The target is a PASTA domain-containing protein from Acidimicrobiales.

Target sequence: MEGLREADAVAALTDIDLEVNVRAESLPAFSPNDGRVISQSPTPDSEVDLGTRVTIVIGRAEDPNG

Starting minibinder sequence: SSLDELKAIIKAFKAFRKNPEATSSVTAYEEAISILEGILASPEAKNFSDVEKFILRAMITWLKKQLAKVKAAQGEEGGQ

Co-folded model of the target and the binder:
Amino acid sequence: MEGLREADAVAALTDIDLEVNVRAESLPAFSPNDGRVISQSPTPDSEVDLGTRVTIVIGRAEDPNG
Amino acid sequence: SSLDELKAIIKAFKAFRKNPEATSSVTAYEEAISILEGILASPEAKNFSDVEKFILRAMITWLKKQLAKVKAAQGEEGGQ
């Protein structure tokens, strides 16, 4: 299942009062996950309180010139 | 879409939190928890991304914690 786009993930998390921290990670050129959440911390099956800081990792596809 | 469904669920959750009759009612918390847990246990759950499921679980956690507080304050399991 493909992850949410960054804007959608940030909006949904913020809307229920989770604190969002965004990181980026390089992906191969032409990755279908460019601009999408590829991982998060805490893990998706964790129990967290509202107000918890959640880090999402957004994929950023590399320049194909490489 | 799963995102549209989640947005509707979040809207209902926020309305629940603002309703003093709901947030003082053991039955209202129990019903809300049952609905959200049912979604996660259903075949529909496979349509949600990991982040979306995480958000559903965070709402359930909040509801369960509030339920415990309301029950403690009211003493309802005493079977009166």

All structures and binding outcomes here are computed, not measured.

Trial 1. How does the starting design respond to F54K, in the binder's helix 5?

Prediction: The variant comes out far behind and is dropped. The binder's Phe54 lies against the target's Leu13, Gln40, Pro44, Val48 and Val54, whereas with lysine no reliable complex is modelled. This largely nonpolar pocket probably suits an aromatic ring much better than a charge that must give up water to enter.

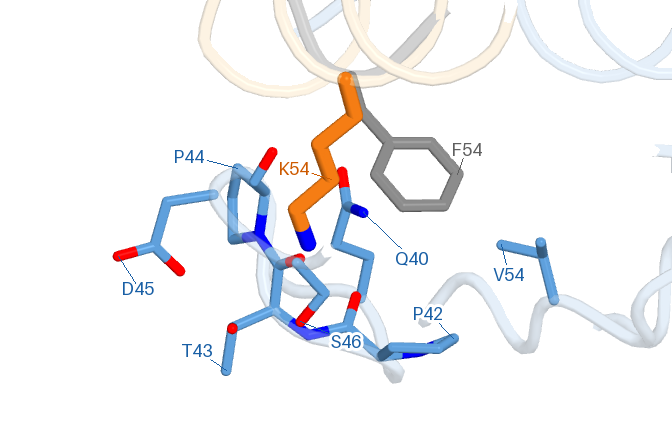
F54K laid onto the earlier pose near the target's Gln40, Pro44 and Val54, with the old side chain gray, the new one orange and target residues blue. Throughout, dashed lines are the polar contacts of just the one model drawn; the text counts only contacts that most of the models share.

Trial 2. What does R17A, in helix 1, do to the starting design?

Prediction: It is far inferior by the score and is not kept. The binder's Arg17 forms a salt bridge with the target's Asp17, while alanine makes no lasting contact. The binder's Lys14 gains a hydrogen bond to the backbone of the target's Asp15, but this apparently cannot replace the lost charge pair.

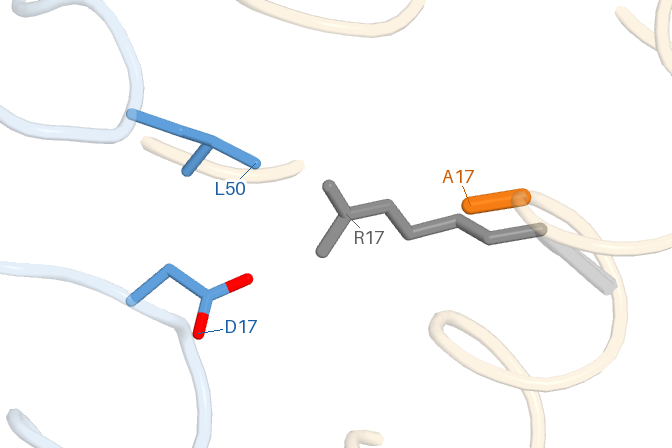
R17A beside the target's Asp17 and Leu50.

Trial 3. How does S34K, in helix 3, compare with the starting design?

Prediction: S34K comes out ahead, giving a new best design so far. Neither serine nor lysine holds a contact with the target, so the contacts do not explain the gain. Extra positive charge might complement this acidic target, or lysine might favor the helix, but both ideas are conjecture.

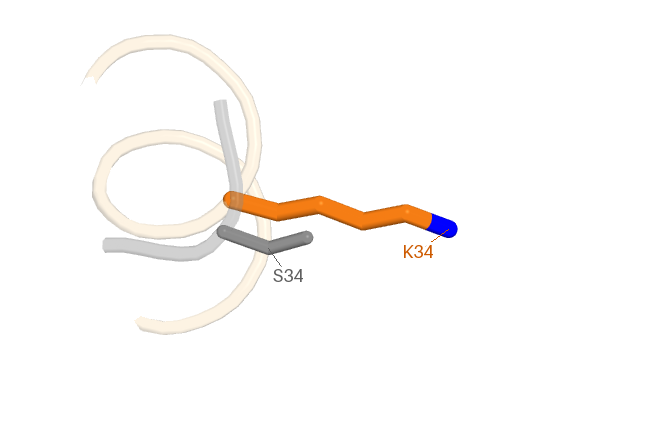
S34K, with no target residue near enough to draw.

Trial 4. With Lys34 in place, what is the effect of N47Y in helix 4?

Prediction: The two designs are about level, and Asn47 stays. Asparagine and tyrosine both merely graze the target's Met1. A large ring helps mainly when it has a surface to cover, and this peripheral position seems to offer little.

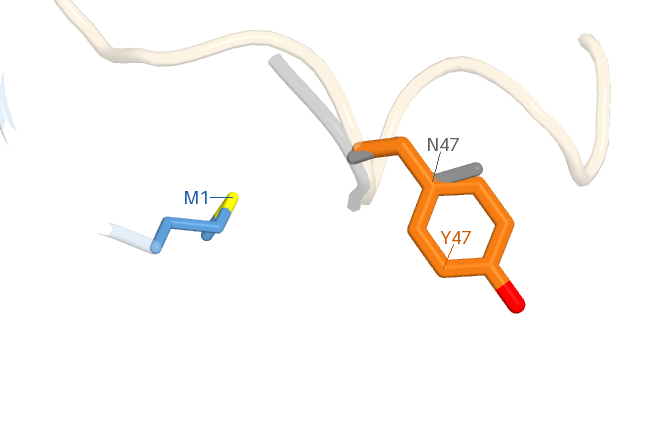
N47Y near the target's Met1.

Trial 5. What happens when N47I is combined with I55V and W62F, both in helix 5?

Prediction: The score hardly moves, and none of these is adopted. The binder's Ile47 only brushes the target's Met1, as asparagine does. Val55 keeps isoleucine's contacts with the target's Ala12, Leu13 and Ile16, and Phe62 rests on the target's Leu50 just as tryptophan does. Both patches seem to accept a somewhat smaller hydrophobic partner, although a combined trial could hide offsetting effects.

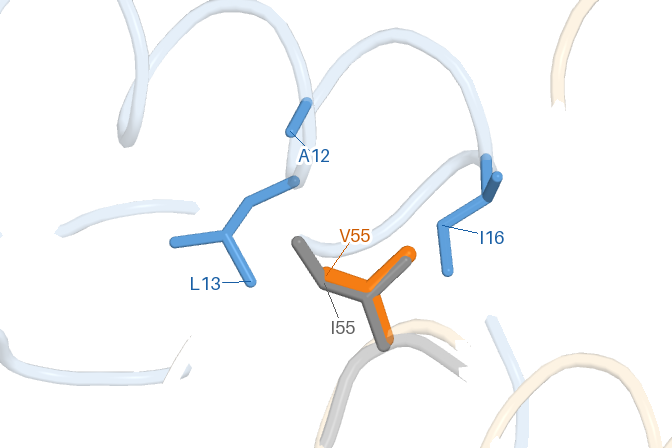
I55V beside the target's Ala12, Leu13 and Ile16.

Trial 6. How does the design fare with F13I in helix 1 plus A58R and K65R in helix 5?

Prediction: It falls far behind, with no dependable binding arrangement, and the set is discarded. Beforehand, the binder's Phe13 covers the target's Ile16 and Leu50, Lys65 pairs with the target's Asp49, and Ala58 lightly touches the target's Ile16, Leu18, Val48 and Leu50. Putting a long, charged arginine in that nonpolar space is a plausible cause, as is losing the ring at 13, but the effects cannot be separated.

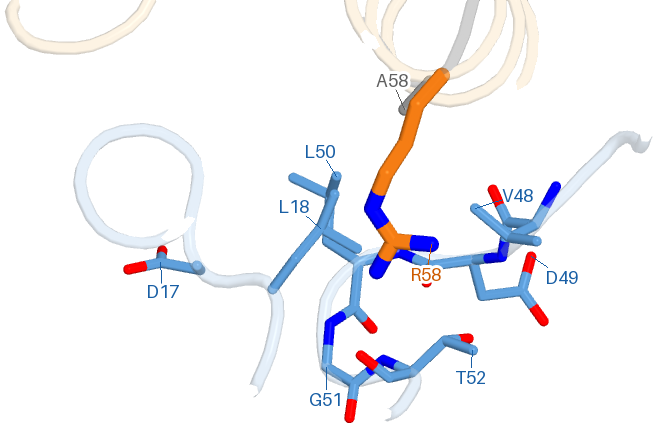
A58R laid onto the earlier pose near the target's Leu18, Val48, Asp49 and Leu50.

Trial 7. What comes of the charge reversal E52K in helix 5?

Prediction: The variant is inferior by the score, so Glu52 remains. Glutamate lies against the target's Leu4, a contact that lysine does not sustain, and the binder's Met59 also loses the target's Ile16. Meanwhile, the backbone of the binder's Val51 gains a hydrogen bond to the target's Gln40, and Phe54 reaches the target's Leu18 and Pro42. The helix may settle into a less favorable position, even though the added charge is opposite to the target's.

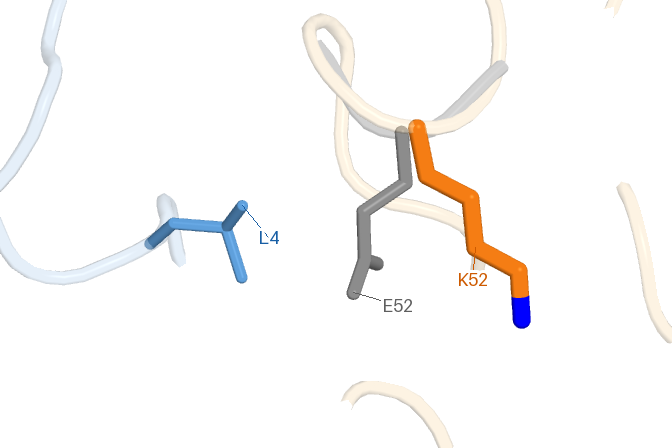
E52K near the target's Leu4.

Trial 8. What does R17A do now that the binder carries Lys34?

Prediction: Again the variant comes out far behind and is set aside. The salt bridge from the binder's Arg17 to the target's Asp17 disappears, and this time nothing is gained elsewhere. Seeing the same loss in two backgrounds strengthens the inference that this charge pair matters.

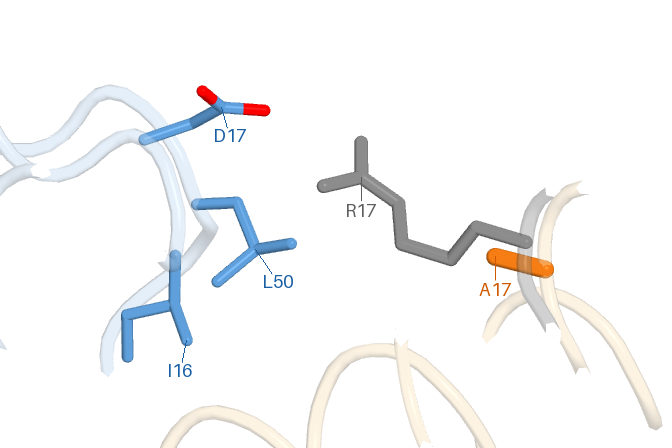
R17A with the target's Ile16, Asp17 and Leu50.

Trial 9. How do I9H in helix 1, K65R in helix 5 and E76L in a loop near the C-terminus perform together?

Prediction: The combination is superior by the score, and all three join Lys34 in the best design so far. Binder positions 9 and 76 have no persistent target contact before or after. Arg65 preserves lysine's salt bridge to the target's Asp49, and the binder's Arg57 newly touches the target's Asp45. No single substitution can be credited, but K65R is evidently tolerable here, which points suspicion in trial 6 toward F13I or A58R.

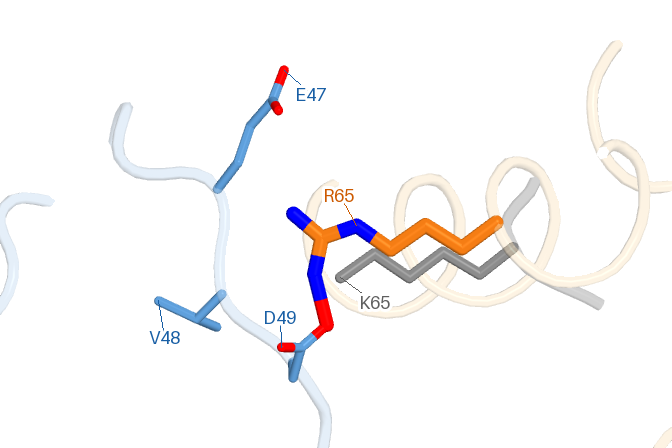
K65R beside the target's Glu47, Val48 and Asp49.

Trial 10. Where does L3R, near the start of helix 1, leave the design?

Prediction: It lands far behind, and Leu3 is retained. Both side chains lie against the target's Leu4 and Asp8, and arginine even adds a salt bridge to Asp8, so the contacts do not account for the loss. Perhaps leucine's nonpolar surface is worth more here than an exposed charge pair, which must compete with water.

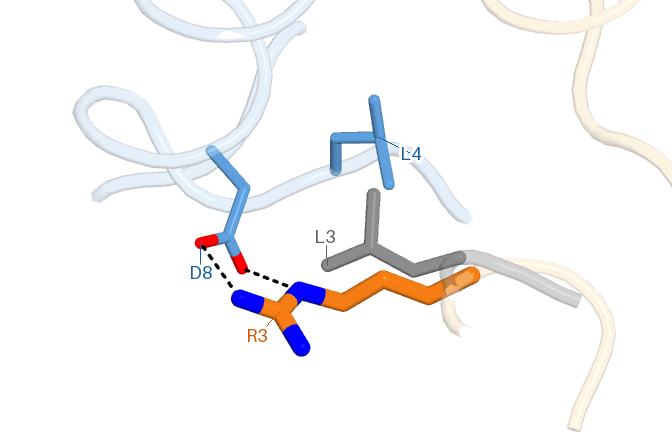
L3R beside the target's Leu4 and Asp8.

Trial 11. What follows from R17F in helix 1 together with F54Y and R57E in helix 5?

Prediction: The result is far inferior by the score, has no trustworthy modelled pose, and is dropped. R17F removes the partner of the target's Asp17. F54Y brings a hydroxyl into a mostly nonpolar pocket. R57E replaces an arginine that hydrogen-bonds to the backbone of the target's Pro44 and touches its Asp45, where glutamate could be repelled. The R17A results suggest that losing Arg17 might suffice, so the other two substitutions cannot be judged individually.

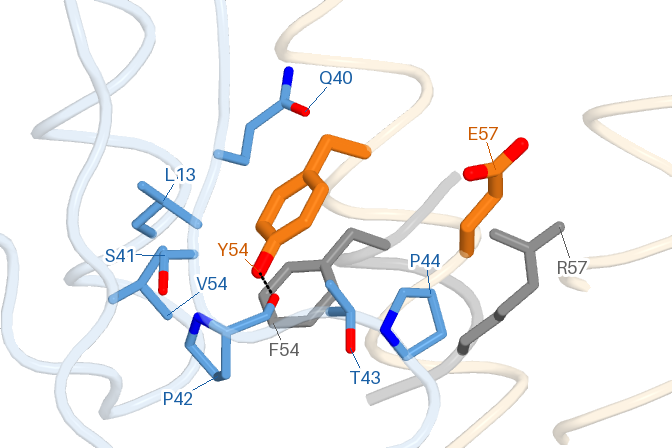
F54Y and R57E near the target's Leu13, Gln40, Pro44 and Val54.

Trial 12. How does V51L, in helix 5, measure up against the best design so far?

Prediction: Leucine comes out ahead and is carried forward. In the preceding design, the binder's Val51 rests only on the target's Val37, while Leu51 also reaches the target's Ala9 and Leu13. The longer side chain probably fills this hydrophobic patch more completely, and leucine generally suits helices better than valine. The gain comes even though the binder's Phe54 loses the target's Leu13 and Arg57 loses the target's Asp45.

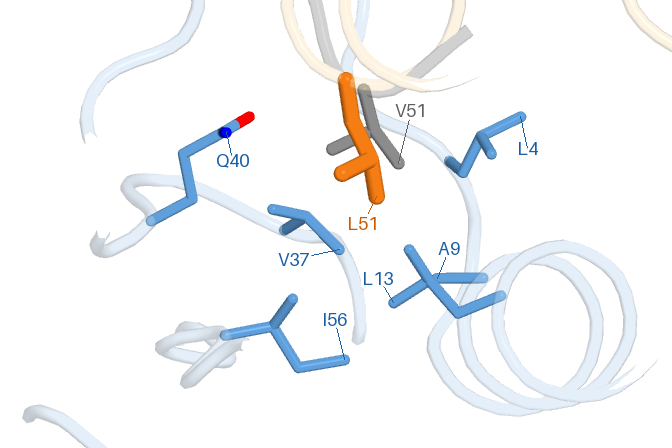
V51L among the target's Ala9, Leu13 and Val37.

Trial 13. With Leu51 in place, what does Q74N do at the far end of helix 5?

Prediction: The score is essentially unchanged, and Gln74 stays. Neither amide side chain keeps a contact with the target, so shortening it would be expected to matter little at the interface.

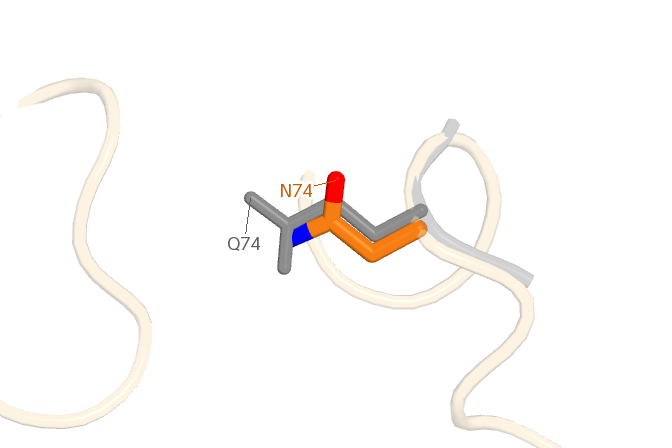
Q74N, with no target residue close enough to show.

Trial 14. What is the joint effect of I10L in helix 1, F48I in a loop and E52I in helix 5?

Prediction: This variant trails far behind and is not adopted. The binder's Ile10 spans the target's Ala12, Asp15 and Ile16, but Leu10 retains only Ala12. Ile48 loses phenylalanine's faint touch on the target's Met1, Ile52 keeps the contact with the target's Leu4, and the binder's Arg17 gains one with the target's Leu50. Poorer packing at 10 is a reasonable suspect, since leucine branches differently from isoleucine, but it is not tested alone.

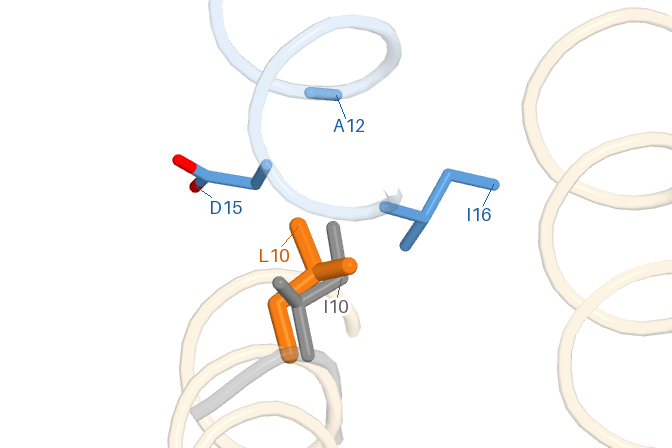
I10L beside the target's Ala12, Asp15 and Ile16.

Trial 15. How does the design respond to K14R in helix 1?

Prediction: It comes out roughly even, so Lys14 is kept. Both residues lie against the target's Asp15, but lysine forms a salt bridge with it, whereas arginine hydrogen-bonds to its backbone. One polar interaction appears to stand in for the other.

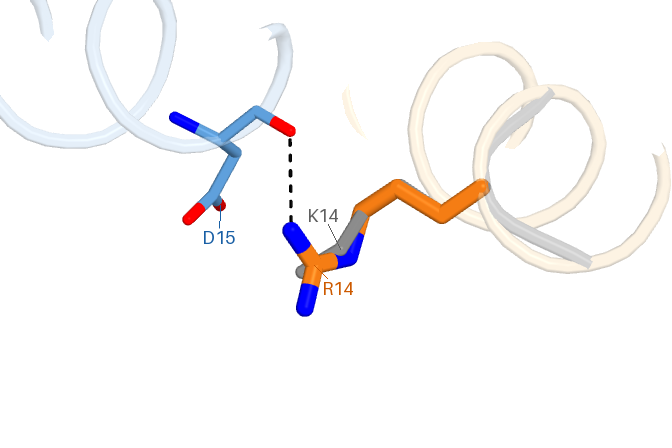
K14R beside the target's Asp15.

Trial 16. What does A58D, in helix 5, do to the best design so far?

Prediction: Aspartate is far inferior by the score, and Ala58 stays. Where alanine only skims the target's Ile16, Leu18, Val48 and Leu50, aspartate presses on Ile16 and Leu18. The binder's Phe13 loses the target's Leu50, and Arg57 loses its hydrogen bond to the backbone of the target's Pro44. The binder's Leu51 and Phe54 gain the target's Gln40 and Pro42, respectively. Burying a charge in this tight, nonpolar spot probably disturbs the fit, an explanation that would also suit A58R in trial 6.

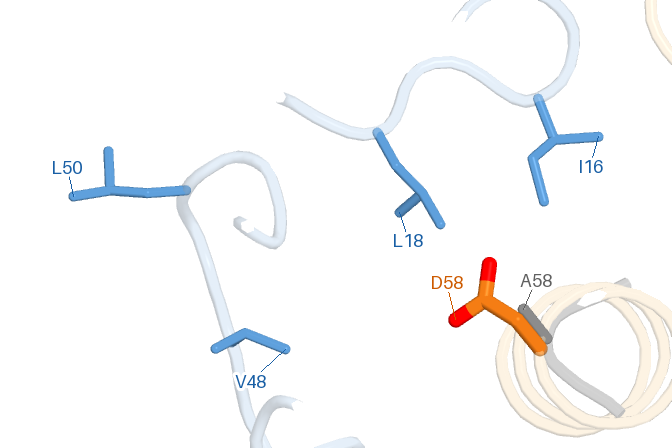
A58D among the target's Ile16, Leu18, Val48 and Leu50.

Trial 17. What is the effect of D50E in helix 5?

Prediction: The designs are about tied, and Asp50 is retained. Either acidic side chain rests on the target's Pro44, so the extra methylene group seems to add nothing useful.

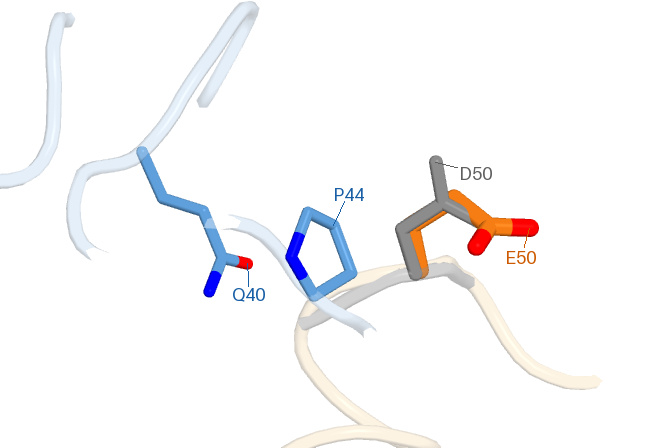
D50E near the target's Gln40 and Pro44.

The best design overall comes from trial 12. It carries I9H, S34K, V51L, K65R and E76L, has a confidently modelled interface, and comes out far ahead of the starting design in the prediction.

Final sequence: SSLDELKAHIKAFKAFRKNPEATSSVTAYEEAIKILEGILASPEAKNFSDLEKFILRAMITWLKRQLAKVKAAQGLEGGQ

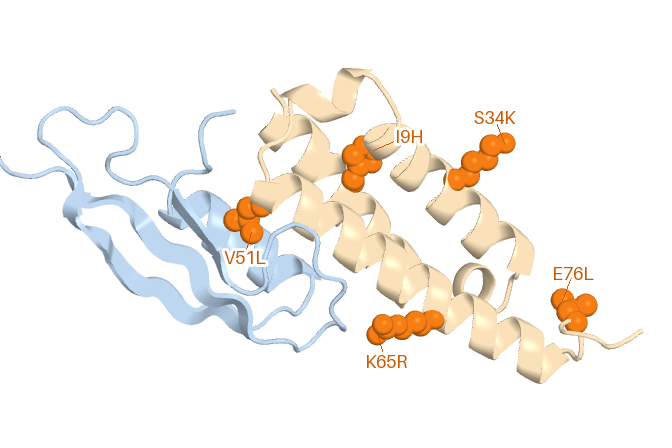
The whole final complex, with the target pale blue, the binder pale orange and the side chains that differ from the start as orange spheres.

The predictions favor a binder that covers the target's nonpolar surface with helices 1 and 5. On the binder, that means phenylalanine at 54 against the target's Pro44, Val48 and Val54, leucine at 51 against its Ala9, Leu13 and Val37, and leucine at 3 beside its Leu4. Position 58 appears to need a small, uncharged side chain. Ile10, Phe13, Ile55, Met59 and Trp62 complete the packing around the target's Ala12, Ile16 and Leu50, with some apparent latitude in size at 55 and 62.

Around this core, the predictions favor arginine at binder position 17 for the target's Asp17, and accept lysine or arginine at 14 for its Asp15 and at 65 for its Asp49. The best design also keeps Arg57 hydrogen-bonded to the backbone of the target's Pro44. The substitutions tried at binder positions 47, 50 and 74 make little difference. The predictions argue against removing Arg17, putting a charge at 54 or 58, or introducing arginine at 3 or lysine at 52, however acidic the target is overall.